# Side-chain replacements in a minibinder against a phage head-tail adaptor

The binder covers a surface built from several β-strands, a helix and adjoining loops, where exposed hydrophobic side chains lie among charged ones. This surface belongs to a phage head-tail adaptor from a Phycisphaerales bacterium. All structures and binding outcomes here are model predictions, not measurements.

Target sequence: MRAGKLRHRIELQSVGRAKADDGQSIETFTTYATVWADIKPMRGAEAIEAQQQSGQNWFKITVRYNASINIKDRIAFKSRVFEVNYALDFEERKIFQELTCTEIV

Starting binder sequence: SRYFRRQLYKYLFNYTFRRIQYYKRKYWRYVAEGKSKKKIKKIDEKLDILQKELQELFQLLQESNQ

Computed backbone of the complex, before any changes:
């Protein structure tokens, strides 16, 4: 995978705690990094199987390897938000990693 | 058979994925509620185990597709 294919800026977010106006604690997601990424909808047999199982649209988001990324994170891109379902180092060389994500609508 | 084995891996993948969603939502909720670090760490450890299982199942599914 060549770095020139990572052309979108995305925000990596982790969960935190915030206070609502009534004083109750609510979850919030705070950006901890902004990175270059490639974003593609999942296609073919893999996409059909994943969509059938979750009922949501799935995406492959490719970034440079980051050991801190995990399935508890969210991704923001423009006004779109994605949940990270799993992360793979598809070349096992810790250069790029593929995040399998679903978009929150 | 290869077909049966692939159907078994699909079932296990979906089951593991749904367990991940459950514990991920619980993790987020516990962080927001300010639960103890010990309770949050237990969920985090469970998620690590489940993520590894999901990755293994995903590779088994890809290999069975050949």
């Amino acid at each position: 995978m060549r770095a020139g294919k990572l052309r979108h800026r995305i925000e990596l977010q982790s969960v935190g705690r915030a206070k609502a106006d009534d004083g109750q604690s609510i979850e919030t997601f705070t950006t901890y990094a902004t990175v270059w990424a490639d974003i593609k909808p999942m296609r073919g047999a893999e996409a059909i199987e994943a969509q059938q199982q979750s009922g949501q649209n799935w995406f492959k988001i490719t970034v440079r390897y980051n050991a801190s990324i995990n399935i508890k994170d969210r991704i923001a891109f423009k006004s779109r938000v994605f949940e990270v379902n799993y992360a793979l180092d598809f070349e096992e060389r810790k250069i790029f990693q593929e995040l399998t994500c679903t978009e929150i609508v | 058979s290869r077909y049966f084995r692939r159907q078994l891996y699909k079932y296990l993948f979906n089951y593991t994925f749904r367990r991940i969603q459950y514990y991920k939502r619980k993790y987020w909720r516990y962080v927001a509620e300010g639960k103890s670090k010990k309770k949050i760490k237990k969920i985090d450890e469970k998620l690590d185990i489940l993520q590894k299982e999901l990755q293994e199942l995903f590779q088994l599914l890809q290999e069975s597709n050949q």

The binder has 66 residues in two helices. Helix 1 runs from the target's helix (E49, Q53), across W58 and N85, to a patch around V15, F29 and K72. Helix 2 returns past the target's I71, Y86 and L88. Each candidate is compared with the template, the best design up to that point.

## 1. R29E/E33P

When R29E/E33P is introduced into the template, predicted binding is weakened. Both positions lie late in helix 1, where R29 only grazes target E27 and E33 grazes target R17. E29 now brushes R17, and P33 has no lasting contact. Nearby, binder W28 loses its hydrogen bond to the target's K72 backbone and its packing on E83. Proline may distort the end of the helix, though the charge reversal could also contribute.

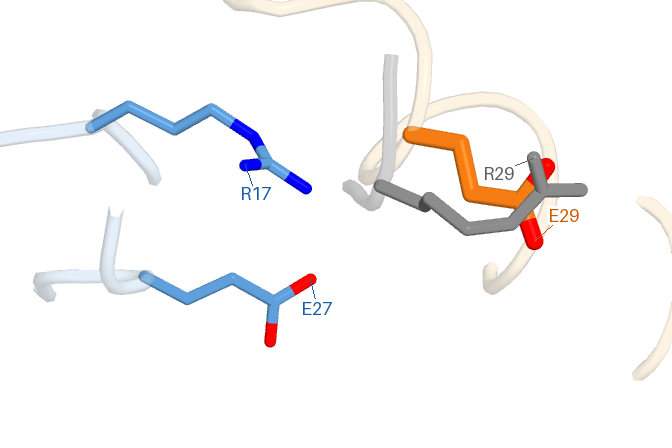
R29E beside target R17 and E27, with the old side chain in gray, the new one in orange and target residues in blue. Each close-up shows one of several predicted models, with close polar atoms joined by dashes; the discussion ignores those that don't recur across predictions.

## 2. G34E/Q55F

Per the model, G34E/Q55F probably does not alter affinity. In the binder's loop, E34 forms a salt bridge with target R17, which glycine hardly reached. On helix 2, F55 packs against target Y86 and L88, where glutamine only skimmed A87 and L88. Binder V31 and F58 lose contact with target G16 and L88, respectively, which may offset the gains.

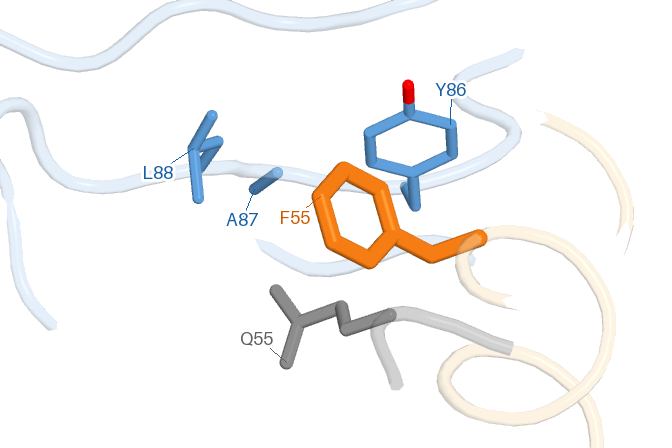
Q55F with target Y86, A87 and L88.

## 3. N14Q/L54A

The predicted verdict on N14Q/L54A is essentially unchanged binding. On helix 1, N14 rests against target Q53, a contact that fades with glutamine. On helix 2, alanine gives up most of leucine's packing on target Y86, while binder Q51 gains a hydrogen bond to the target's A87 backbone. Neither original side chain appears indispensable.

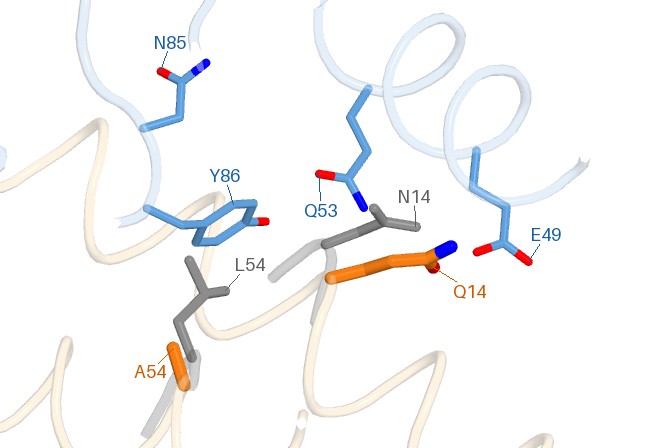
N14Q and L54A with target E49, Q53, N85 and Y86.

## 4. G34I/D44T

With G34I/D44T in the template, modelled binding stays about the same. I34 lies against target R17, which glycine barely met. On helix 2, threonine removes the salt bridge from D44 to target K72 and scarcely reaches the lysine. That bridge may be worth little, as is common for exposed ion pairs, or the new packing may compensate.

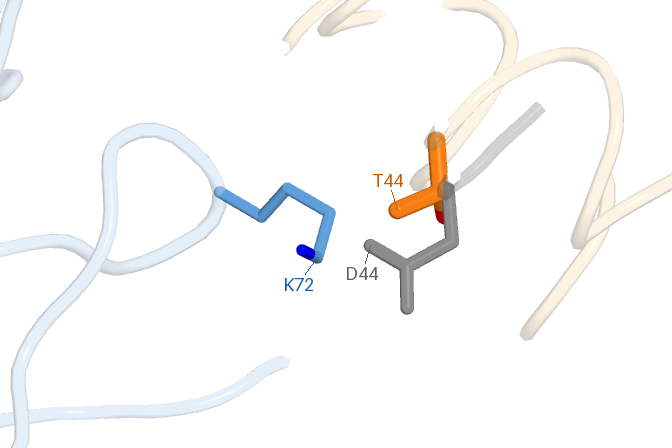
D44T next to target K72.

## 5. R18M/G34L

Per the model, R18M/G34L probably lowers affinity sharply. The candidate has no reliable bound pose, and the old contacts do not explain why: R18 on helix 1 only brushes target Q53, and G34 only brushes target R17. Since position 34 has accepted glutamate and isoleucine, suspicion leans toward the loss of the charged R18, but neither replacement is tested alone.

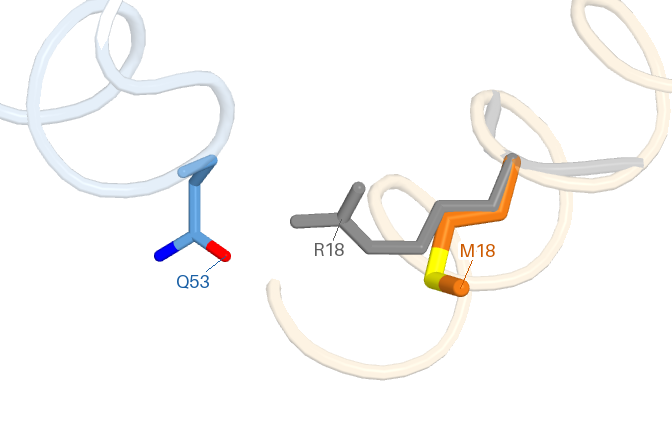
R18M near target Q53, with the candidate laid onto the template's pose.

## 6. K10R/Q51F

The computed verdict on K10R/Q51F is reduced binding. On helix 1, R10 keeps lysine's packing on target E49 and adds a salt bridge. On helix 2, F51 keeps glutamine's contact with target I71 and also reaches N85, while binder F58 loses target L88. These contacts do not readily explain the decline, although a rigid ring beside the polar N85 might be a poor fit.

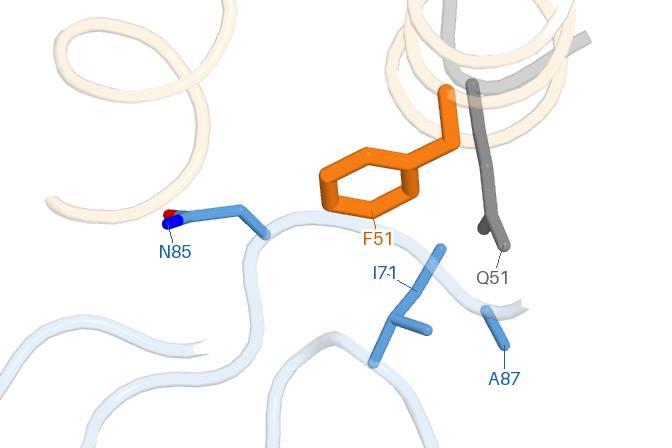
Q51F with target I71, N85 and A87.

## 7. F13W/G34E

When F13W/G34E is introduced, predicted binding is greatly weakened, and the model cannot place the binder with confidence. In the template, F13 on helix 1 packs against target Y86, and G34 is just within reach of target R17. G34E was tolerated in candidate 2, so tryptophan is the likelier cause. Its larger ring may not fit the space that phenylalanine occupies.

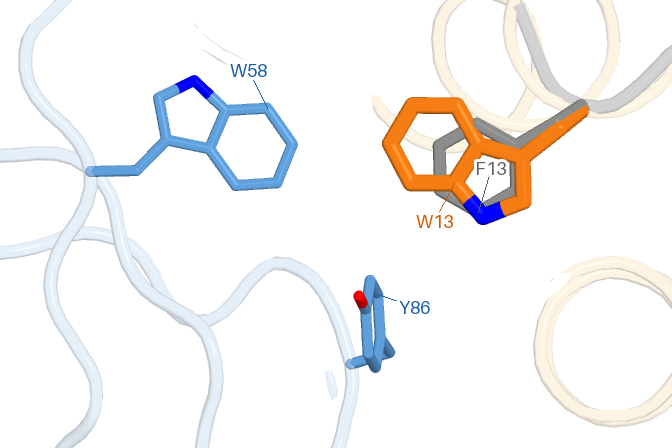
F13W near target W58 and Y86, with the candidate laid onto the template's pose.

## 8. W28Y/D44S

Per the model, W28Y/D44S probably boosts affinity. On helix 1, Y28 preserves tryptophan's packing on target V15 and F29 and its hydrogen bond to the K72 backbone. It trades contact with target R74 and E83 for packing on K72. S44 hydrogen-bonds to that same lysine in place of aspartate's salt bridge.

Elsewhere, binder K24 gains a hydrogen bond to the target's I71 backbone, and binder R25 loses its salt bridge to target E83. The smaller pair may settle more closely around K72, though their contributions cannot be separated. This candidate becomes the template.

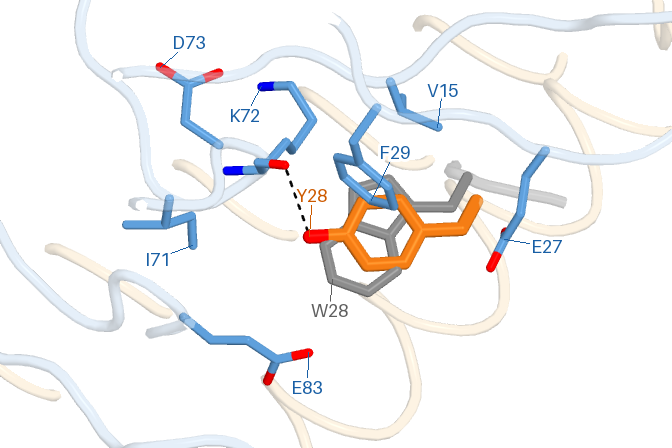
W28Y among target residues including V15, F29, K72 and E83.

## 9. G34D

The verdict on G34D is no real change in predicted binding. Aspartate packs on target R17 and forms a salt bridge that glycine cannot make. As in candidates 2 and 4, reaching this arginine from the loop brings no net benefit, perhaps because the contact lies at the interface's wet edge.

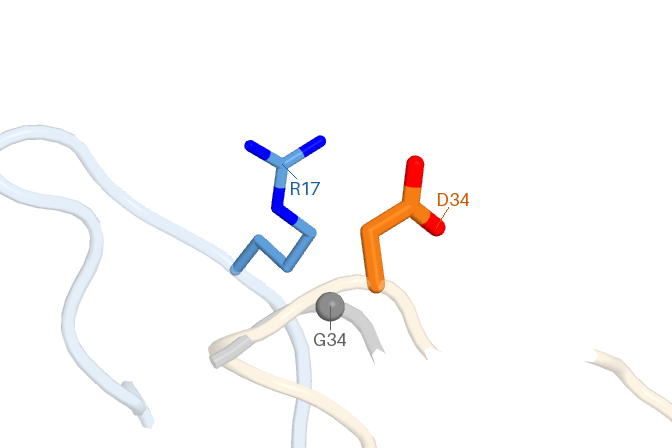
G34D beside target R17.

## 10. Y28L/Q51F

Introducing Y28L/Q51F weakens modelled binding severely. L28 retains only target V15, losing tyrosine's packing on F29 and K72 and its backbone hydrogen bond. F51 adds target N85 to glutamine's contacts with I71 and Y86. Q51F also appeared in the weaker candidate 6 and may share the blame. Still, the lost contacts suggest that position 28 needs an aromatic ring bearing a hydrogen-bond donor, as both tryptophan and tyrosine have.

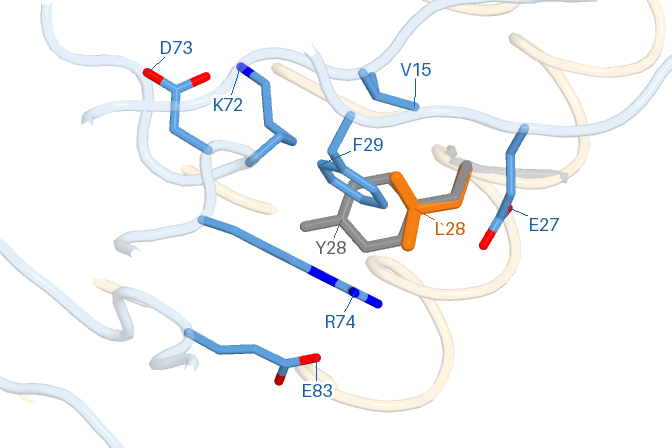
Y28L among target residues including V15, F29 and K72.

## 11. Q59G

Per the model, Q59G probably leaves affinity as it is. Neither glutamine nor glycine at this helix 2 position makes a persistent contact with the target. Glycine generally destabilizes helices, but no cost is evident here.

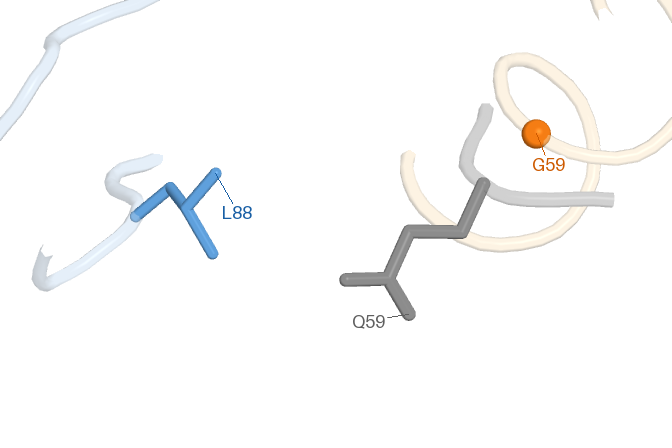
Q59G with target L88.

## 12. E33S

The predicted verdict on E33S is unchanged binding. At the end of helix 1, serine grazes target R17 just as glutamate did. Binder R25 regains its salt bridge to target E83 but also approaches the like-charged R74, and the effects may cancel. Position 33 does not seem to need a negative charge.

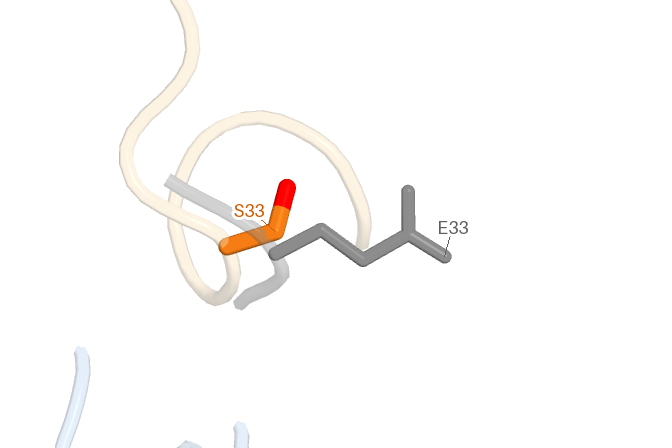
E33S, with no target residue close enough to be drawn.

## 13. Y27Q

When Y27Q is introduced, predicted binding falls steeply, and no dependable pose emerges. Y27 on helix 1 packs against target V15 and K72. A flat ring can cover both a valine and the hydrocarbon stem of a lysine, which the flexible, polar glutamine presumably cannot do.

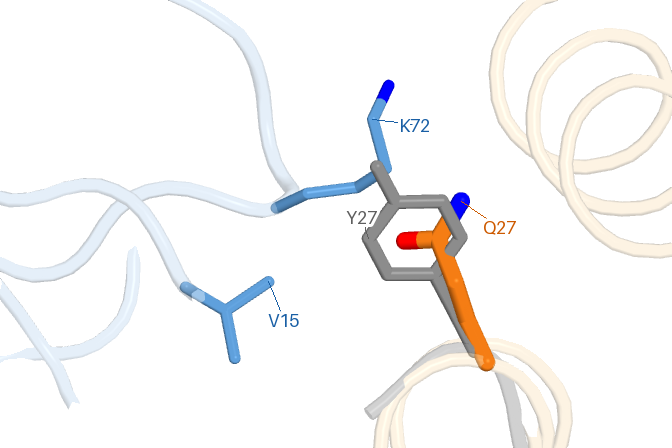
Y27Q near target V15 and K72, with the candidate laid onto the template's pose.

## 14. F58M

Per the model, F58M probably raises affinity. In the current template, F58 on helix 2 packs against target M42, whereas methionine lies against target E46 and Y86. Binder K10 gains packing on target E49, although binder S44 loses its hydrogen bond to K72 and Q51 its packing on Y86. A flexible chain may fit between the target's helix and strand better than a rigid ring. F58M is carried into the template.

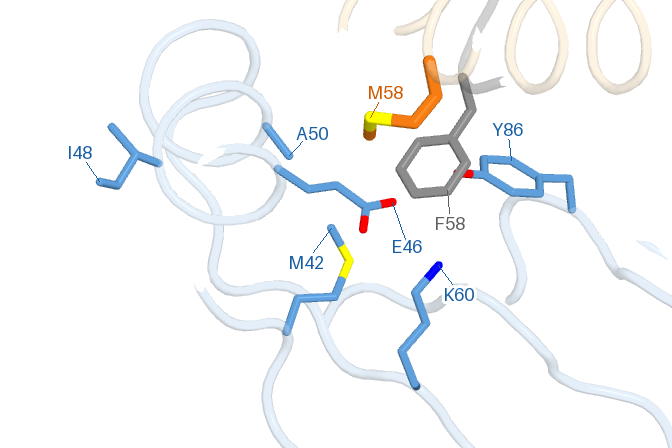
F58M among target residues including M42, E46 and Y86.

## 15. Y27F

The computed verdict on Y27F is about the same binding. Phenylalanine packs on target V15 and K72 as tyrosine does, and the hydrogen bond from binder S44 to K72 returns. Together with Y27Q, this suggests that the ring matters and the hydroxyl is dispensable. The template keeps Y27.

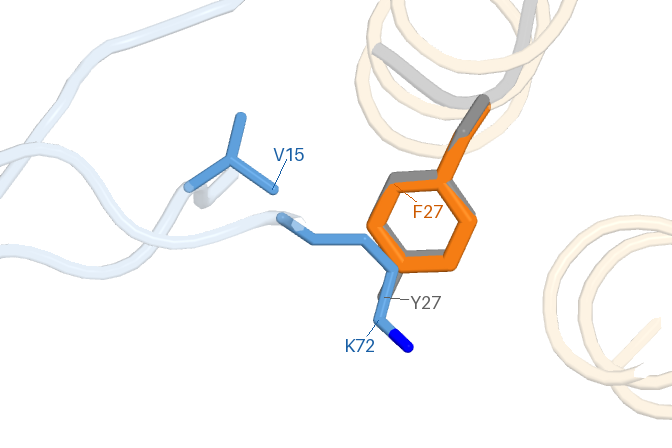
Y27F with target V15 and K72.

## 16. F13I/L61K

With F13I/L61K in the template, predicted binding is weakened. F13 by now packs on target A50, Q53 and W58, while isoleucine makes no sustained contact. Binder F17, one turn along, also loses target S54, Q56 and T102. On helix 2, K61 gives up most of leucine's packing on target E49 and forms no salt bridge. Either replacement could be responsible, but alongside candidate 7 the result suggests that phenylalanine is the right size for position 13.

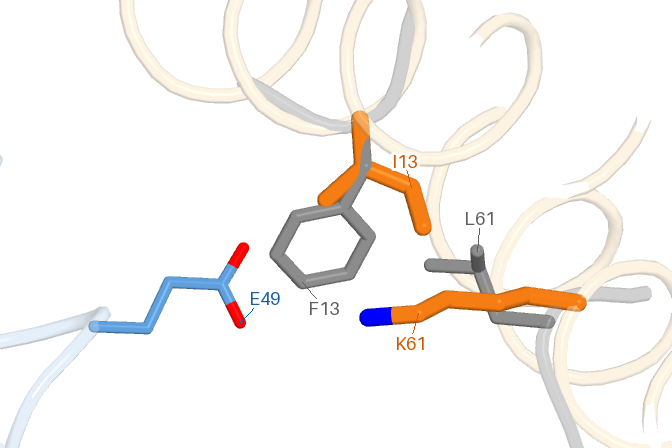
F13I and L61K with target E49, the template laid onto the candidate's pose.

## 17. N14G/K24R

Per the model, N14G/K24R probably boosts affinity. G14 loses most of asparagine's contact with target Q53. In the middle of helix 1, R24 keeps lysine's hydrogen bonds to the backbone of target I71 and V84. It exchanges packing on I71 for packing and a salt bridge with target E83, and adds a hydrogen bond to N85.

Arginine's broad guanidinium group can serve several acceptors at once, making it a plausible source of the gain, although N14G is not separated from it. Both replacements enter the template.

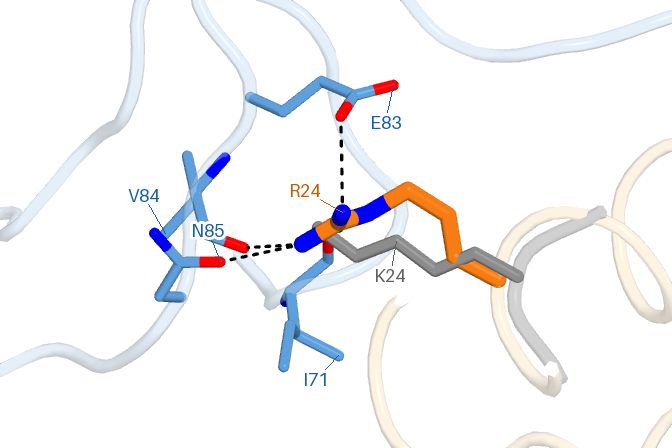
K24R with target I71, E83, V84 and N85.

## 18. L54K/Q62R

The predicted verdict on L54K/Q62R is greatly reduced binding, with no trustworthy pose. On helix 2 of the template, L54 packs against target Y86, and Q62 rests on and hydrogen-bonds to target E46. Alanine was tolerated at 54, so burying a charge is a likelier problem than losing leucine's bulk. Arginine at 62 could also disturb the fit, despite facing an acidic residue.

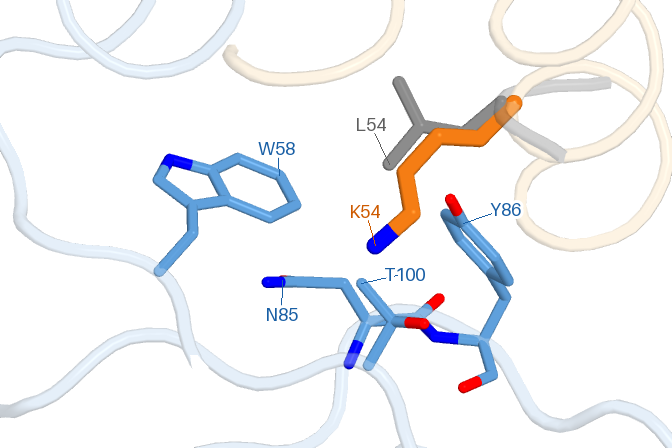
L54K near target W58, N85, Y86 and T100, with the candidate laid onto the template's pose.

## The resulting design

The best design is candidate 17, which carries N14G/K24R/W28Y/D44S/F58M. Its predicted binding is far better than that of the starting binder, and its interface is modelled with confidence.

Final sequence: SRYFRRQLYKYLFGYTFRRIQYYRRKYYRYVAEGKSKKKIKKISEKLDILQKELQELMQLLQESNQ

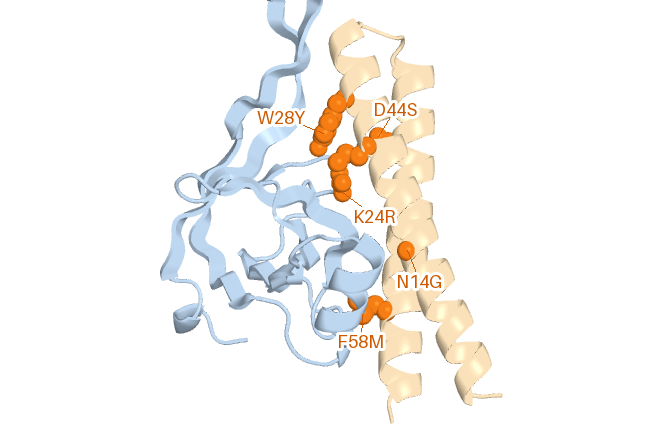
The final complex, with the target in pale blue, the binder in pale orange and side chains that differ from the start as orange spheres.

## What the predictions favor on this target

Helix 1 carries much of the interface. At the target's V15/F29/K72 patch, the predictions favor tyrosine or phenylalanine at binder position 27 and an aromatic hydrogen-bond donor at 28. Tyrosine at 28 does best, paired with serine at 44. Arginine at 24, introduced with glycine at 14, suits target E83, N85 and the exposed backbone of I71 and V84. Phenylalanine is favored at 13, against target A50, Q53 and W58. The neighboring F17 also packs broadly, though it is never varied.

On helix 2, the predictions favor flexible methionine at 58, near target M42 and E46. The final model also places Q51, L54 and Q55 against target Y86, and Q62 against E46.

The clearest thing to avoid is losing the ring at 27. Evidence from paired replacements also argues against leucine at 28, tryptophan or isoleucine at 13, phenylalanine at 51, lysine at 54, methionine at 18 and proline at 33. Extra contacts from the binder's loop to target R17 bring no predicted gain.